The target is a ricin-type beta-trefoil lectin domain protein from Streptomyces.

Target sequence: MALALVSLMFLSPSPAQAVTYVELRNDGTLKCLAIPHSDDSFGVAAVQWTCNDNDDQRWELRSKDQGDNEVWLVNKETQRCLGASNDKGVVTFQYSCGSGSEFLWIYDSIGRLRHPYGDWCLAVPNSSTASGVEPTLWTCTLNQDQQWS

Starting antibody Fv, with each chain numbered sequentially: VH: DVQLQESGPSLVKPSQTLSLTCSVTGDSITSNYWSWIRKFPGNRLEYMGYVNPHGGTNYNPSLKSRISITRDTSKNQYYLDLNSVTTEDTATYYCANMKKDYWGQGTLVTVSA VL: DIVLTQSPATLSVTPGNSVSLSCRASQSVESALHWYQQKSHESPRLLIKFASTSVSGIPSRFSGSGSGTDFTLSINSVETEDFGMYFCQQDDTRPLTFGGGTKLEIK

This is the structural model for those sequences.
Amino acid sequence: MALALVSLMFLSPSPAQAVTYVELRNDGTLKCLAIPHSDDSFGVAAVQWTCNDNDDQRWELRSKDQGDNEVWLVNKETQRCLGASNDKGVVTFQYSCGSGSEFLWIYDSIGRLRHPYGDWCLAVPNSSTASGVEPTLWTCTLNQDQQWS
Amino acid sequence: DVQLQESGPSLVKPSQTLSLTCSVTGDSITSNYWSWIRKFPGNRLEYMGYVNPHGGTNYNPSLKSRISITRDTSKNQYYLDLNSVTTEDTATYYCANMKKDYWGQGTLVTVSA
Amino acid sequence: DIVLTQSPATLSVTPGNSVSLSCRASQSVESALHWYQQKSHESPRLLIKFASTSVSGIPSRFSGSGSGTDFTLSINSVETEDFGMYFCQQDDTRPLTFGGGTKLEIK
């Protein structure tokens, strides 16, 4: 009778991988991508807002698969994923993180948030600098209102 | 824990290029915005420009095409070049991450014949 | 460019008294207004961010208020280490700009 005893010695656990949350500030408007009022309801659109320390302005770029350049955008406060229908001019919405293609983004080498199935970029309409403006999917350009850092 | 250190000449002749290096330890220059600020005699501060996490730059229009900010991510350094300087460019130059409130100690650069 | 006008240019105060420093923006900067202190031969230090948000490690006698175009830094019971220059700074609109500063000095 050979019992495989799993060692129950409390080895120092591997350092927990801390989830990295970042600010996403628009280079054209200097406003931050936010979930307004920390509202965790499904369907809430992201806005740009005066940057602050609130967790509703912090995002994880969570890799979908190891080595994949596609990410989910997960809001730190609401723990929801940001999505958009694959159409020009649509606003975003938050929802449970799932396998739907509407939640996949590519954060490219100049900081654009590209929606892969329409090749649309998250942009601030008319380069408006007002808080509360809802970013939309738009034709990808080199305009700074499509660059997030 | 995080340190920024400016280095470069303290004296530059008019019409030459002012070149400064900011060496950063304890944080990565690809993680945030990294800036150059200068303080003139008389305590006036001027924001000169930044390099963003992706290597993109933004410059104060008052400096027109005279300014260049570049970086070397392998050395964790970023740089200021200011072309065609005059005595009016005499100032203390700071490198900074203003979001995290990291500042170098500042370096006085005098532009004089 | 957004012009930040600070007043007064110089403020003389006896330690223990309270003061208010003004920063007025030429157009709304919403709450994207920050306050810095700079003592002689030192680098600037952030005191208040986003008009009124406390900064870790800054004494509670410093507080900020305002939004839009009119902003105030308040220092309750000024201490001798508080003397120096105070600057407001906005990052609502490029280029980022600083105010002209207020010198706080011993009366």
């Amino acid at each position: 009778m050979a019992l495989a005893l799993v060692s129950l010695m409390f080895l120092s656990p591997s350092p927990a991988q801390a989830v990295t949350y970042v600010e996403l500030r628009n280079d054209g408007t200097l406003k931050c991508l936010a979930i307004p009022h920390s509202d965790d309801s499904f369907g809430v659109a992201a806005v740009q807002w005066t940057c602050n320390d609130n967790d509703d302005q912090r995002w994880e770029l969570r890799s979908k698969d190891q080595g994949d350049n596609e990410v989910w955008l997960v809001n730190k406060e609401t723990q929801r994923c940001l999505g958009a229908s694959n159409d020009k001019g649509v606003v975003t919405f938050q929802y449970s993180c799932g396998s739907g293609s509407e939640f996949l983004w590519i954060y490219d080498s100049i900081g654009r948030l590209r929606h892969p199935y329409g090749d649309w970029c998250l942009a601030v309409p008319n380069s408006s600098t007002a808080s509360g403006v809802e970013p939309t999917l738009w034709t990808c350009t080199l305009n700074q209102d499509q660059q997030w850092s | 824990d995080v340190q920024l250190q400016e280095s470069g000449p303290s004296l530059v002749k008019p019409s030459q290029t002012l070149s400064l290096t900011c060496s950063v330890t304890g944080d990565s220059i690809t993680s945030n915005y990294w800036s150059w600020i200068r303080k003139f005699p008389g305590n006036r501060l001027e924001y000169m420009g930044y390099v963003n996490p992706h290597g993109g730059t933004n410059y104060n229009p008052s400096l027109k095409s005279r300014i260049s900010i570049t970086r070397d991510t392998s050395k964790n350094q970023y740089y200021l070049d200011l072309n065609s300087v005059t005595t009016e460019d005499t100032a203390t130059y700071y490198c900074a991450n203003m979001k995290k409130d990291y500042w170098g100690q500042g370096t006085l650069v005098t532009v004089s014949a | 460019d957004i012009v930040l006008t600070q007043s007064p240019a110089t403020l003389s105060v006896t330690p223990g008294n309270s003061v208010s420093l003004s920063c007025r923006a030429s157009q709304s900067v919403e709450s994207a207004l920050h306050w810095y202190q700079q003592k002689s031969h030192e680098s600037p230090r952030l005191l208040i961010k986003f008009a009124s948000t406390s900064v870790s490690g800054i004494p509670s006698r410093f507080s900020g208020s305002g939004s839009g175009t009119d902003f105030t830094l308040s220092i309750n019971s000024v201490e001798t280490e508080d003397f120096g220059m105070y600057f407001c700074q906005q990052d609502d609109t490029r280029p980022l700009t600083f105010g002209g500063g207020t010198k706080l000095e011993i009366k």

Every structure and outcome here is a computational prediction, with no assay behind it.

We begin with heavy-chain Tyr33Glu/Pro53Phe, which is predicted to leave a poorer binder than the starting design, our first reference. The mutations put an acid in CDR-H1 and an aromatic ring in CDR-H2. Neither design can be placed reliably on the target, so contacts cannot explain the difference. Both mutations are dropped.

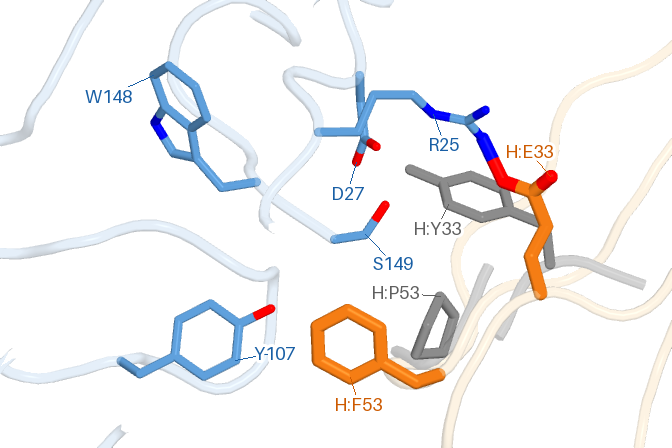
Heavy-chain Tyr33Glu/Pro53Phe with target Arg25, Asp27, Tyr107, Trp148 and Ser149; in the close-ups, old side chains are gray, new ones orange and target residues blue. Each close-up shows one of several predicted models, with close polar atoms joined by dashes; some don't hold up in repeat predictions, and the text doesn't count them.

The next step is light-chain Phe50Tyr/Arg94Asn, and predicted affinity rises. A well-defined complex now appears: Tyr50 in CDR-L2 lies against target Cys51 and Asn52, and Asn94 in CDR-L3 against target Leu30. A small neutral amide may suit that leucine better than a long, charged arginine, but the mutations arrive together and neither can take the credit. This design becomes the reference.

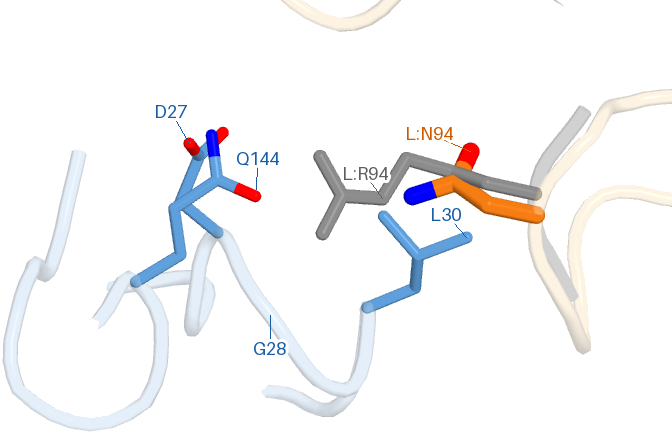
Light-chain Arg94Asn with target Asp27, Gly28, Leu30 and Gln144.

Combining heavy-chain Tyr33Ser with light-chain Tyr50Phe/Ser52Thr sharply decreases predicted affinity, and the binding arrangement becomes uncertain. In the reference, heavy-chain Tyr33 rests on target Arg25 and Ser149, which a short serine would struggle to reach. Light-chain position 50 loses its hydroxyl beside target Cys51 and Asn52, while light-chain Ser52 had no stable contact to lose. We cannot divide the blame, and keep none of the three.

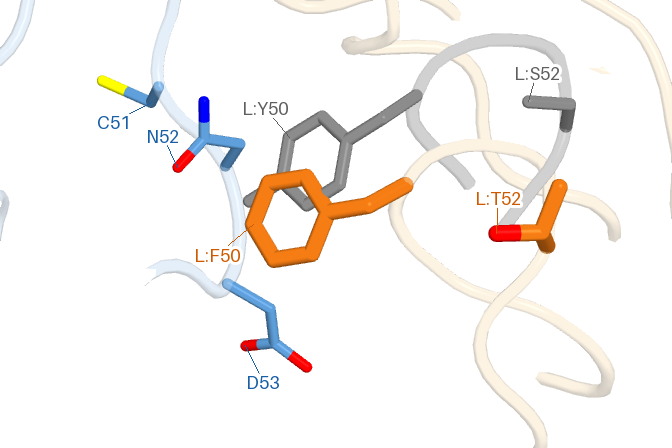
Light-chain Tyr50Phe/Ser52Thr with target Cys51, Asn52 and Asp53.

With heavy-chain Asn58Ser and light-chain Ser31Pro/Tyr50Val, the binder is expected to grip the target much worse. Again it has no reliable placement. Heavy-chain Asn58 in CDR-H2 only grazed target Gln144, and light-chain Ser31 only grazed target Thr50. Proline could distort CDR-L1, or valine could be too short to reach target Asn52. The reference stays.

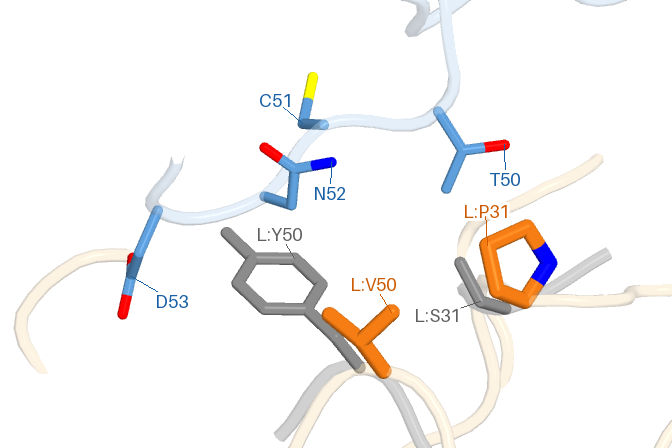
Light-chain Tyr50Val/Ser31Pro, laid onto the earlier design's pose, with target Thr50, Cys51, Asn52 and Asp53.

Heavy-chain Lys99Arg with light-chain Ser31Asp is predicted to leave binding essentially unchanged. In CDR-H3, arginine keeps the lysine's salt bridge to target Glu23 and adds packing against target Arg25, but it also keeps a positive charge close to that arginine. Light-chain Asp31 brushes target Thr50 just as serine did. Similar contacts fit the similar outcome, and neither mutation is carried forward.

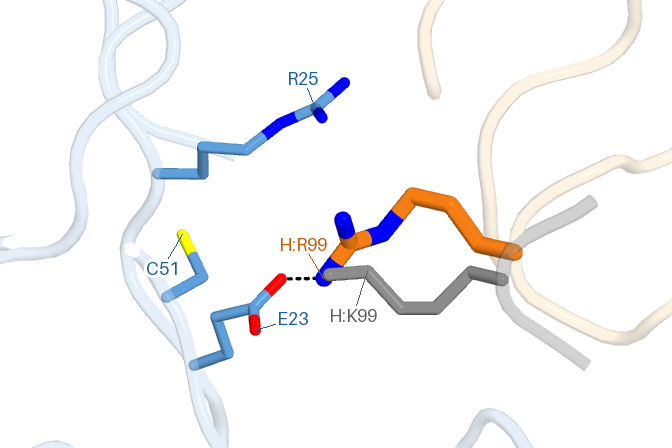
Heavy-chain Lys99Arg with target Glu23, Arg25 and Cys51.

For light-chain Tyr50Leu alone, computed affinity increases over the reference. Tyrosine touched target Cys51 and Asn52, whereas leucine touches only Asn52. The site therefore needs neither a ring nor a hydroxyl. A medium-sized aliphatic side chain may simply fit better, though the contacts do not show why. The Leu50 design is our new reference.

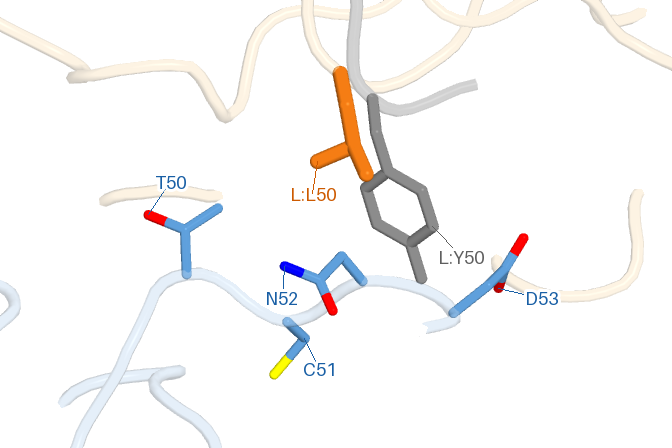
Light-chain Tyr50Leu with target Thr50, Cys51, Asn52 and Asp53.

The light-chain Glu30Tyr mutation greatly lowers predicted affinity. From CDR-L1, the glutamate hydrogen-bonds to target Thr50 and to both the side chain and backbone of target Ser131. With tyrosine, the complex is no longer well defined. A flexible carboxylate can accept several hydrogen bonds at once, which a bulky phenol probably cannot reproduce here. Glu30 stays.

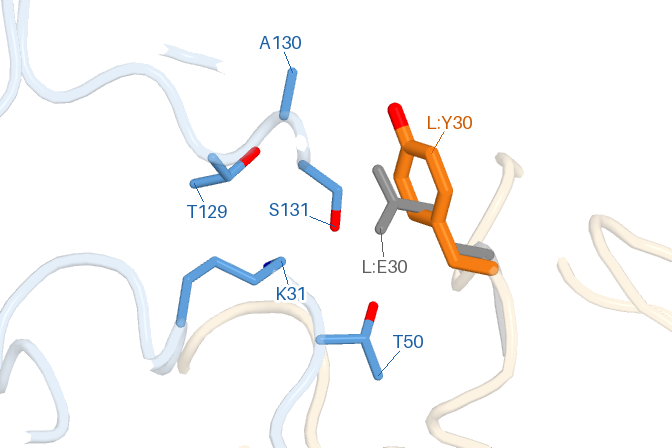
Light-chain Glu30Tyr with target Lys31, Thr50, Thr129, Ala130 and Ser131.

With light-chain Thr93Trp, the modelled grip on the target is much weaker. Threonine in CDR-L3 makes only glancing contact with target Leu30 and Thr129, and tryptophan does the same. The contacts do not explain the loss, but they do show that a larger side chain need not gain any packing. We keep Thr93.

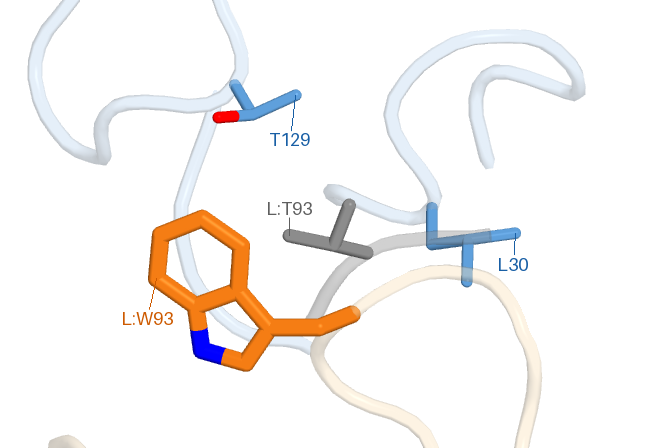
Light-chain Thr93Trp with target Leu30 and Thr129.

Heavy-chain His54Trp is predicted to make a poorer binder. Histidine in CDR-H2 hydrogen-bonds to target Tyr107 and packs against Tyr107, Ser109, Ile110 and Gly111. Tryptophan keeps that packing and extends it to target Trp148 and Ser149. However, the hydrogen bond disappears, and heavy-chain Tyr33 loses its own contact with target Ser149. The double ring may be large enough to crowd its neighbour out, and the mutation is dropped.

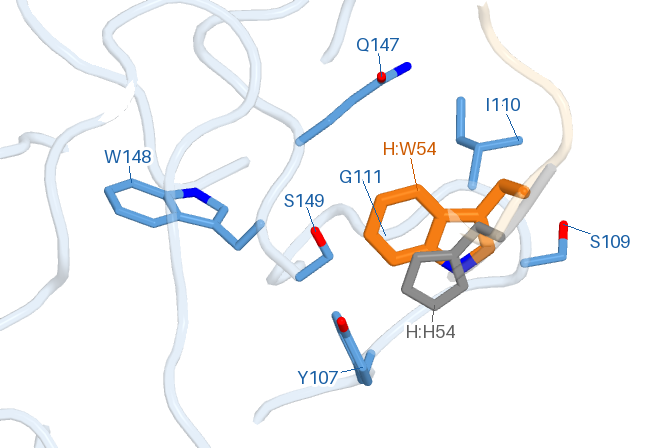
Heavy-chain His54Trp with target Tyr107, Ser109, Ile110, Gly111, Trp148 and Ser149.

For light-chain Asp92Glu, predicted affinity falls far below the reference. Asp92 in CDR-L3 holds target Lys31 through both a salt bridge and a backbone hydrogen bond. Glutamate has the same charge and just one more methylene, yet the binder can no longer be placed with confidence. We infer that the carboxylate's exact position matters, and we keep the aspartate.

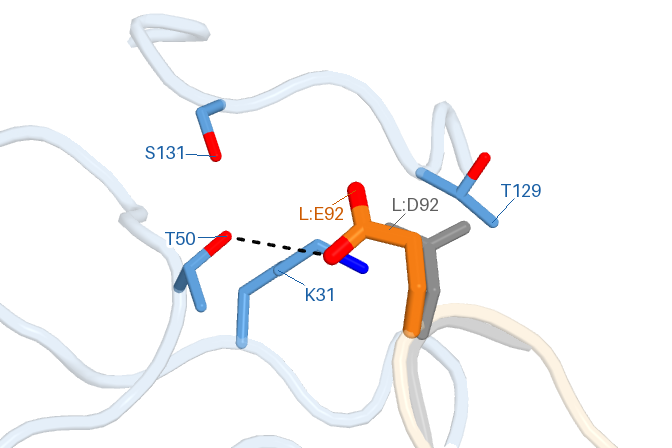
Light-chain Asp92Glu with target Lys31, Thr50, Thr129 and Ser131.

Light-chain Glu30Ser decreases the expected affinity. The glutamate's hydrogen bonds to target Thr50 and Ser131 give way to a faint contact with Thr50. Serine is polar but probably too short to span the gap. Taken with the tyrosine result, this suggests that the site favors a slender polar side chain with some reach. The reference is unchanged.

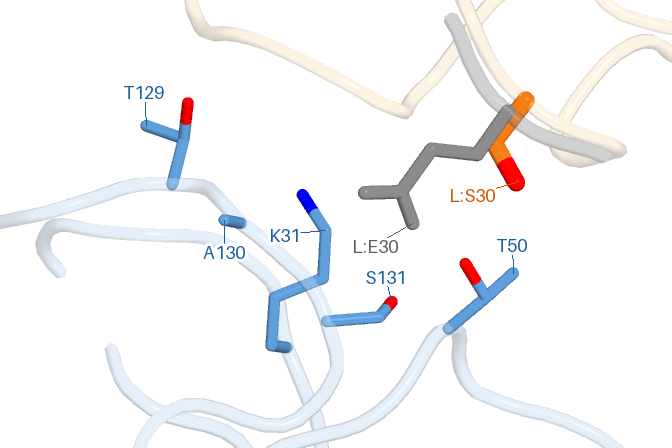
Light-chain Glu30Ser with target Lys31, Thr50, Thr129, Ala130 and Ser131.

With heavy-chain Tyr33Lys, the binder is predicted to grip the target better. Tyrosine packed against target Arg25 and Ser149 and, in this reference, hydrogen-bonded to target Asp27. Lysine keeps the Ser149 contact and forms a salt bridge with Asp27. Elsewhere, heavy-chain Asn58 gains a hydrogen bond to the backbone of target Asp27, and light-chain Asp91 gains a salt bridge and a backbone hydrogen bond with target Arg25. Removing the ring plausibly frees that arginine for a better partner. This becomes the reference.

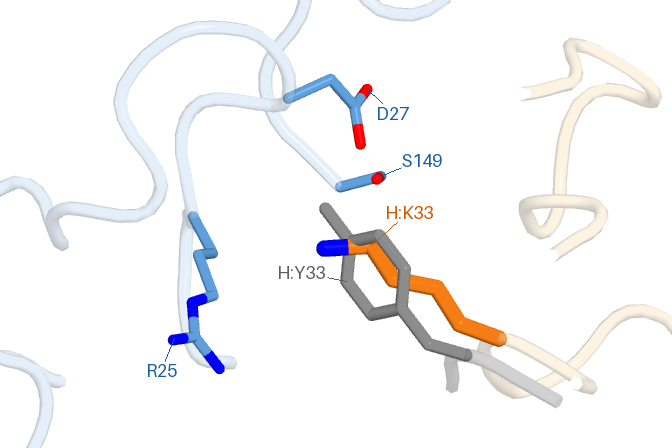
Heavy-chain Tyr33Lys with target Arg25, Asp27 and Ser149.

Heavy-chain Asn32Asp/His54Phe/Asn58Thr is predicted to give a better binder and takes over as the reference. Position 32 has no lasting target contact before or after. Phe54 gives up the histidine's hydrogen bond to target Tyr107, but keeps its packing and adds target Ser149. That bond thus looks dispensable, which points to size as tryptophan's problem. Thr58 retains the hydrogen bond to the backbone of target Asp27 and loses one to target Gln144.

Contacts also change farther away. Light-chain Leu50 reaches target Asp53, and light-chain Asp92 gains a hydrogen bond to target Thr50. Light-chain Glu30 now packs against Thr50, losing its hydrogen bonds to that residue and to the backbone of target Ser131. Heavy-chain Lys99 loses its salt bridge with target Glu23. The gain cannot be assigned to any one of the three mutations.

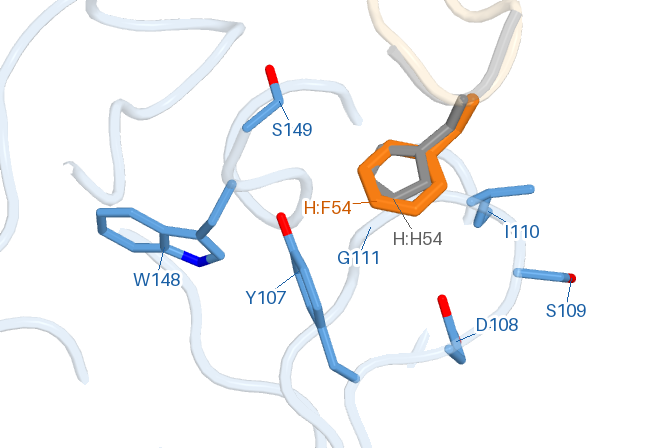
Heavy-chain His54Phe with target Tyr107, Ser109, Ile110, Gly111 and Ser149.

For heavy-chain Gly56Leu, computed affinity drops steeply. Glycine in CDR-H2 had no consistent target contact. Leucine packs against target Tyr107, but the whole binder shifts. Heavy-chain Lys33 leaves target Ser149 and pairs with target Glu23, while heavy-chain Tyr50 moves onto Ser149. Heavy-chain Tyr50 and Asn52 both lose their hydrogen bonds to target Asp27. The added bulk seems to buy local contact at the cost of a polar network, so Gly56 stays.

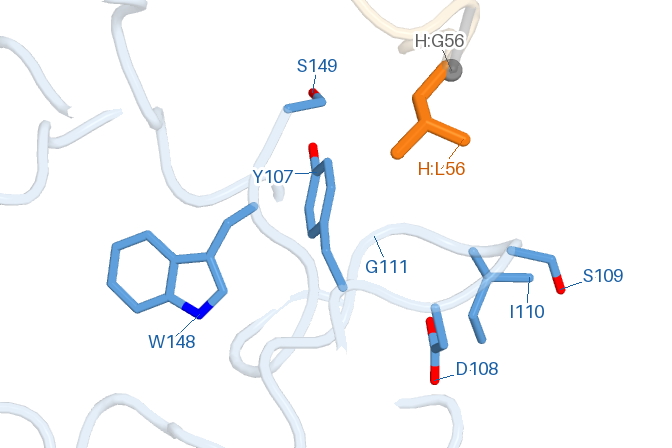
Heavy-chain Gly56Leu, with the old binder laid onto the new pose, near target Tyr107, Ser109, Ile110, Gly111 and Ser149.

Light-chain Asp91Ser does not appreciably alter predicted affinity. In CDR-L3, serine loses the salt bridge to target Arg25 but preserves the backbone hydrogen bond. The charge pair apparently adds little in this design, perhaps because its attraction is offset by the cost of shedding water. The mutation is not adopted.

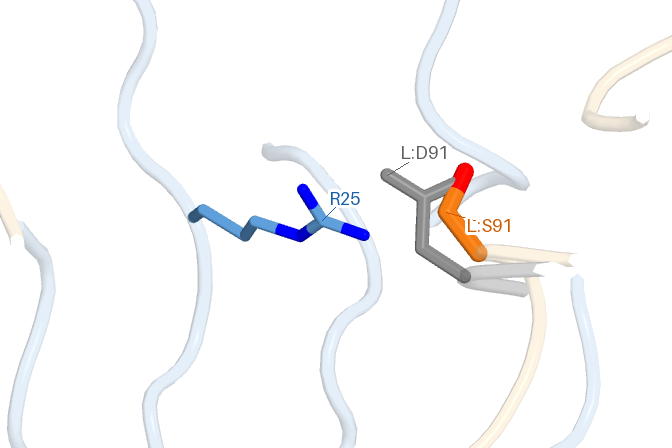
Light-chain Asp91Ser with target Arg25.

The best design overall carries heavy-chain Asn32Asp/Tyr33Lys/His54Phe/Asn58Thr and light-chain Phe50Leu/Arg94Asn. It has a confidently modelled interface and is predicted to bind far better than the start.

Final sequence: VH: DVQLQESGPSLVKPSQTLSLTCSVTGDSITSDKWSWIRKFPGNRLEYMGYVNPFGGTTYNPSLKSRISITRDTSKNQYYLDLNSVTTEDTATYYCANMKKDYWGQGTLVTVSA VL: DIVLTQSPATLSVTPGNSVSLSCRASQSVESALHWYQQKSHESPRLLIKLASTSVSGIPSRFSGSGSGTDFTLSINSVETEDFGMYFCQQDDTNPLTFGGGTKLEIK

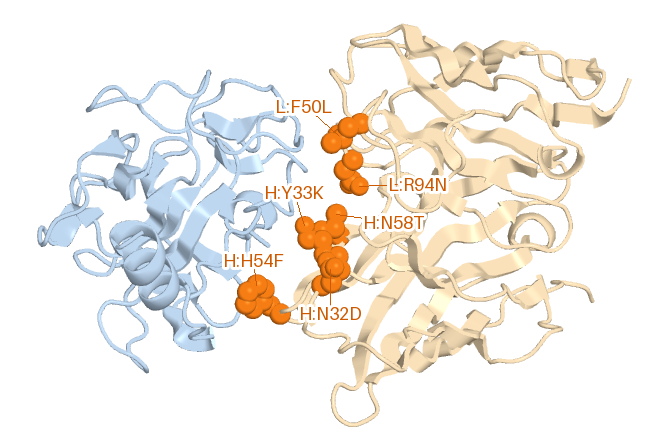
The whole final complex, with the target pale blue, the binder pale orange and side chains that differ from the start as orange spheres.

What does this target want? On the heavy-chain side, the predictions favor hydrogen-bond donors around target Asp27, with Tyr50 and Asn52 engaging the residue and Thr58 its backbone. The backbone of heavy-chain Thr57 adds a hydrogen bond to target Gln144. Lysine is preferred to tyrosine at heavy-chain position 33. In the final model it packs against target Ser149 and hydrogen-bonds to its backbone, although it lies near the like-charged Arg25 and its earlier salt bridge to Asp27 is no longer seen. A single aromatic ring at heavy-chain position 54 suits the patch formed by target Tyr107, Ser109, Ile110 and Gly111.

On the light-chain side, the predictions favor aspartate at position 92 for target Lys31, glutamate at position 30 beside target Thr50, and leucine at position 50 against target Asn52 and Asp53. Asn94 covers target Leu30, though its benefit is never isolated. Position 91 holds target Arg25 through a backbone hydrogen bond and need not be charged.

The predictions argue against tryptophan at heavy-chain position 54 or light-chain position 93, leucine in place of heavy-chain Gly56, tyrosine or serine in place of light-chain Glu30, and lengthening light-chain Asp92. Across this site, they favor side chains of fitting length and shape over those that merely touch more of the target.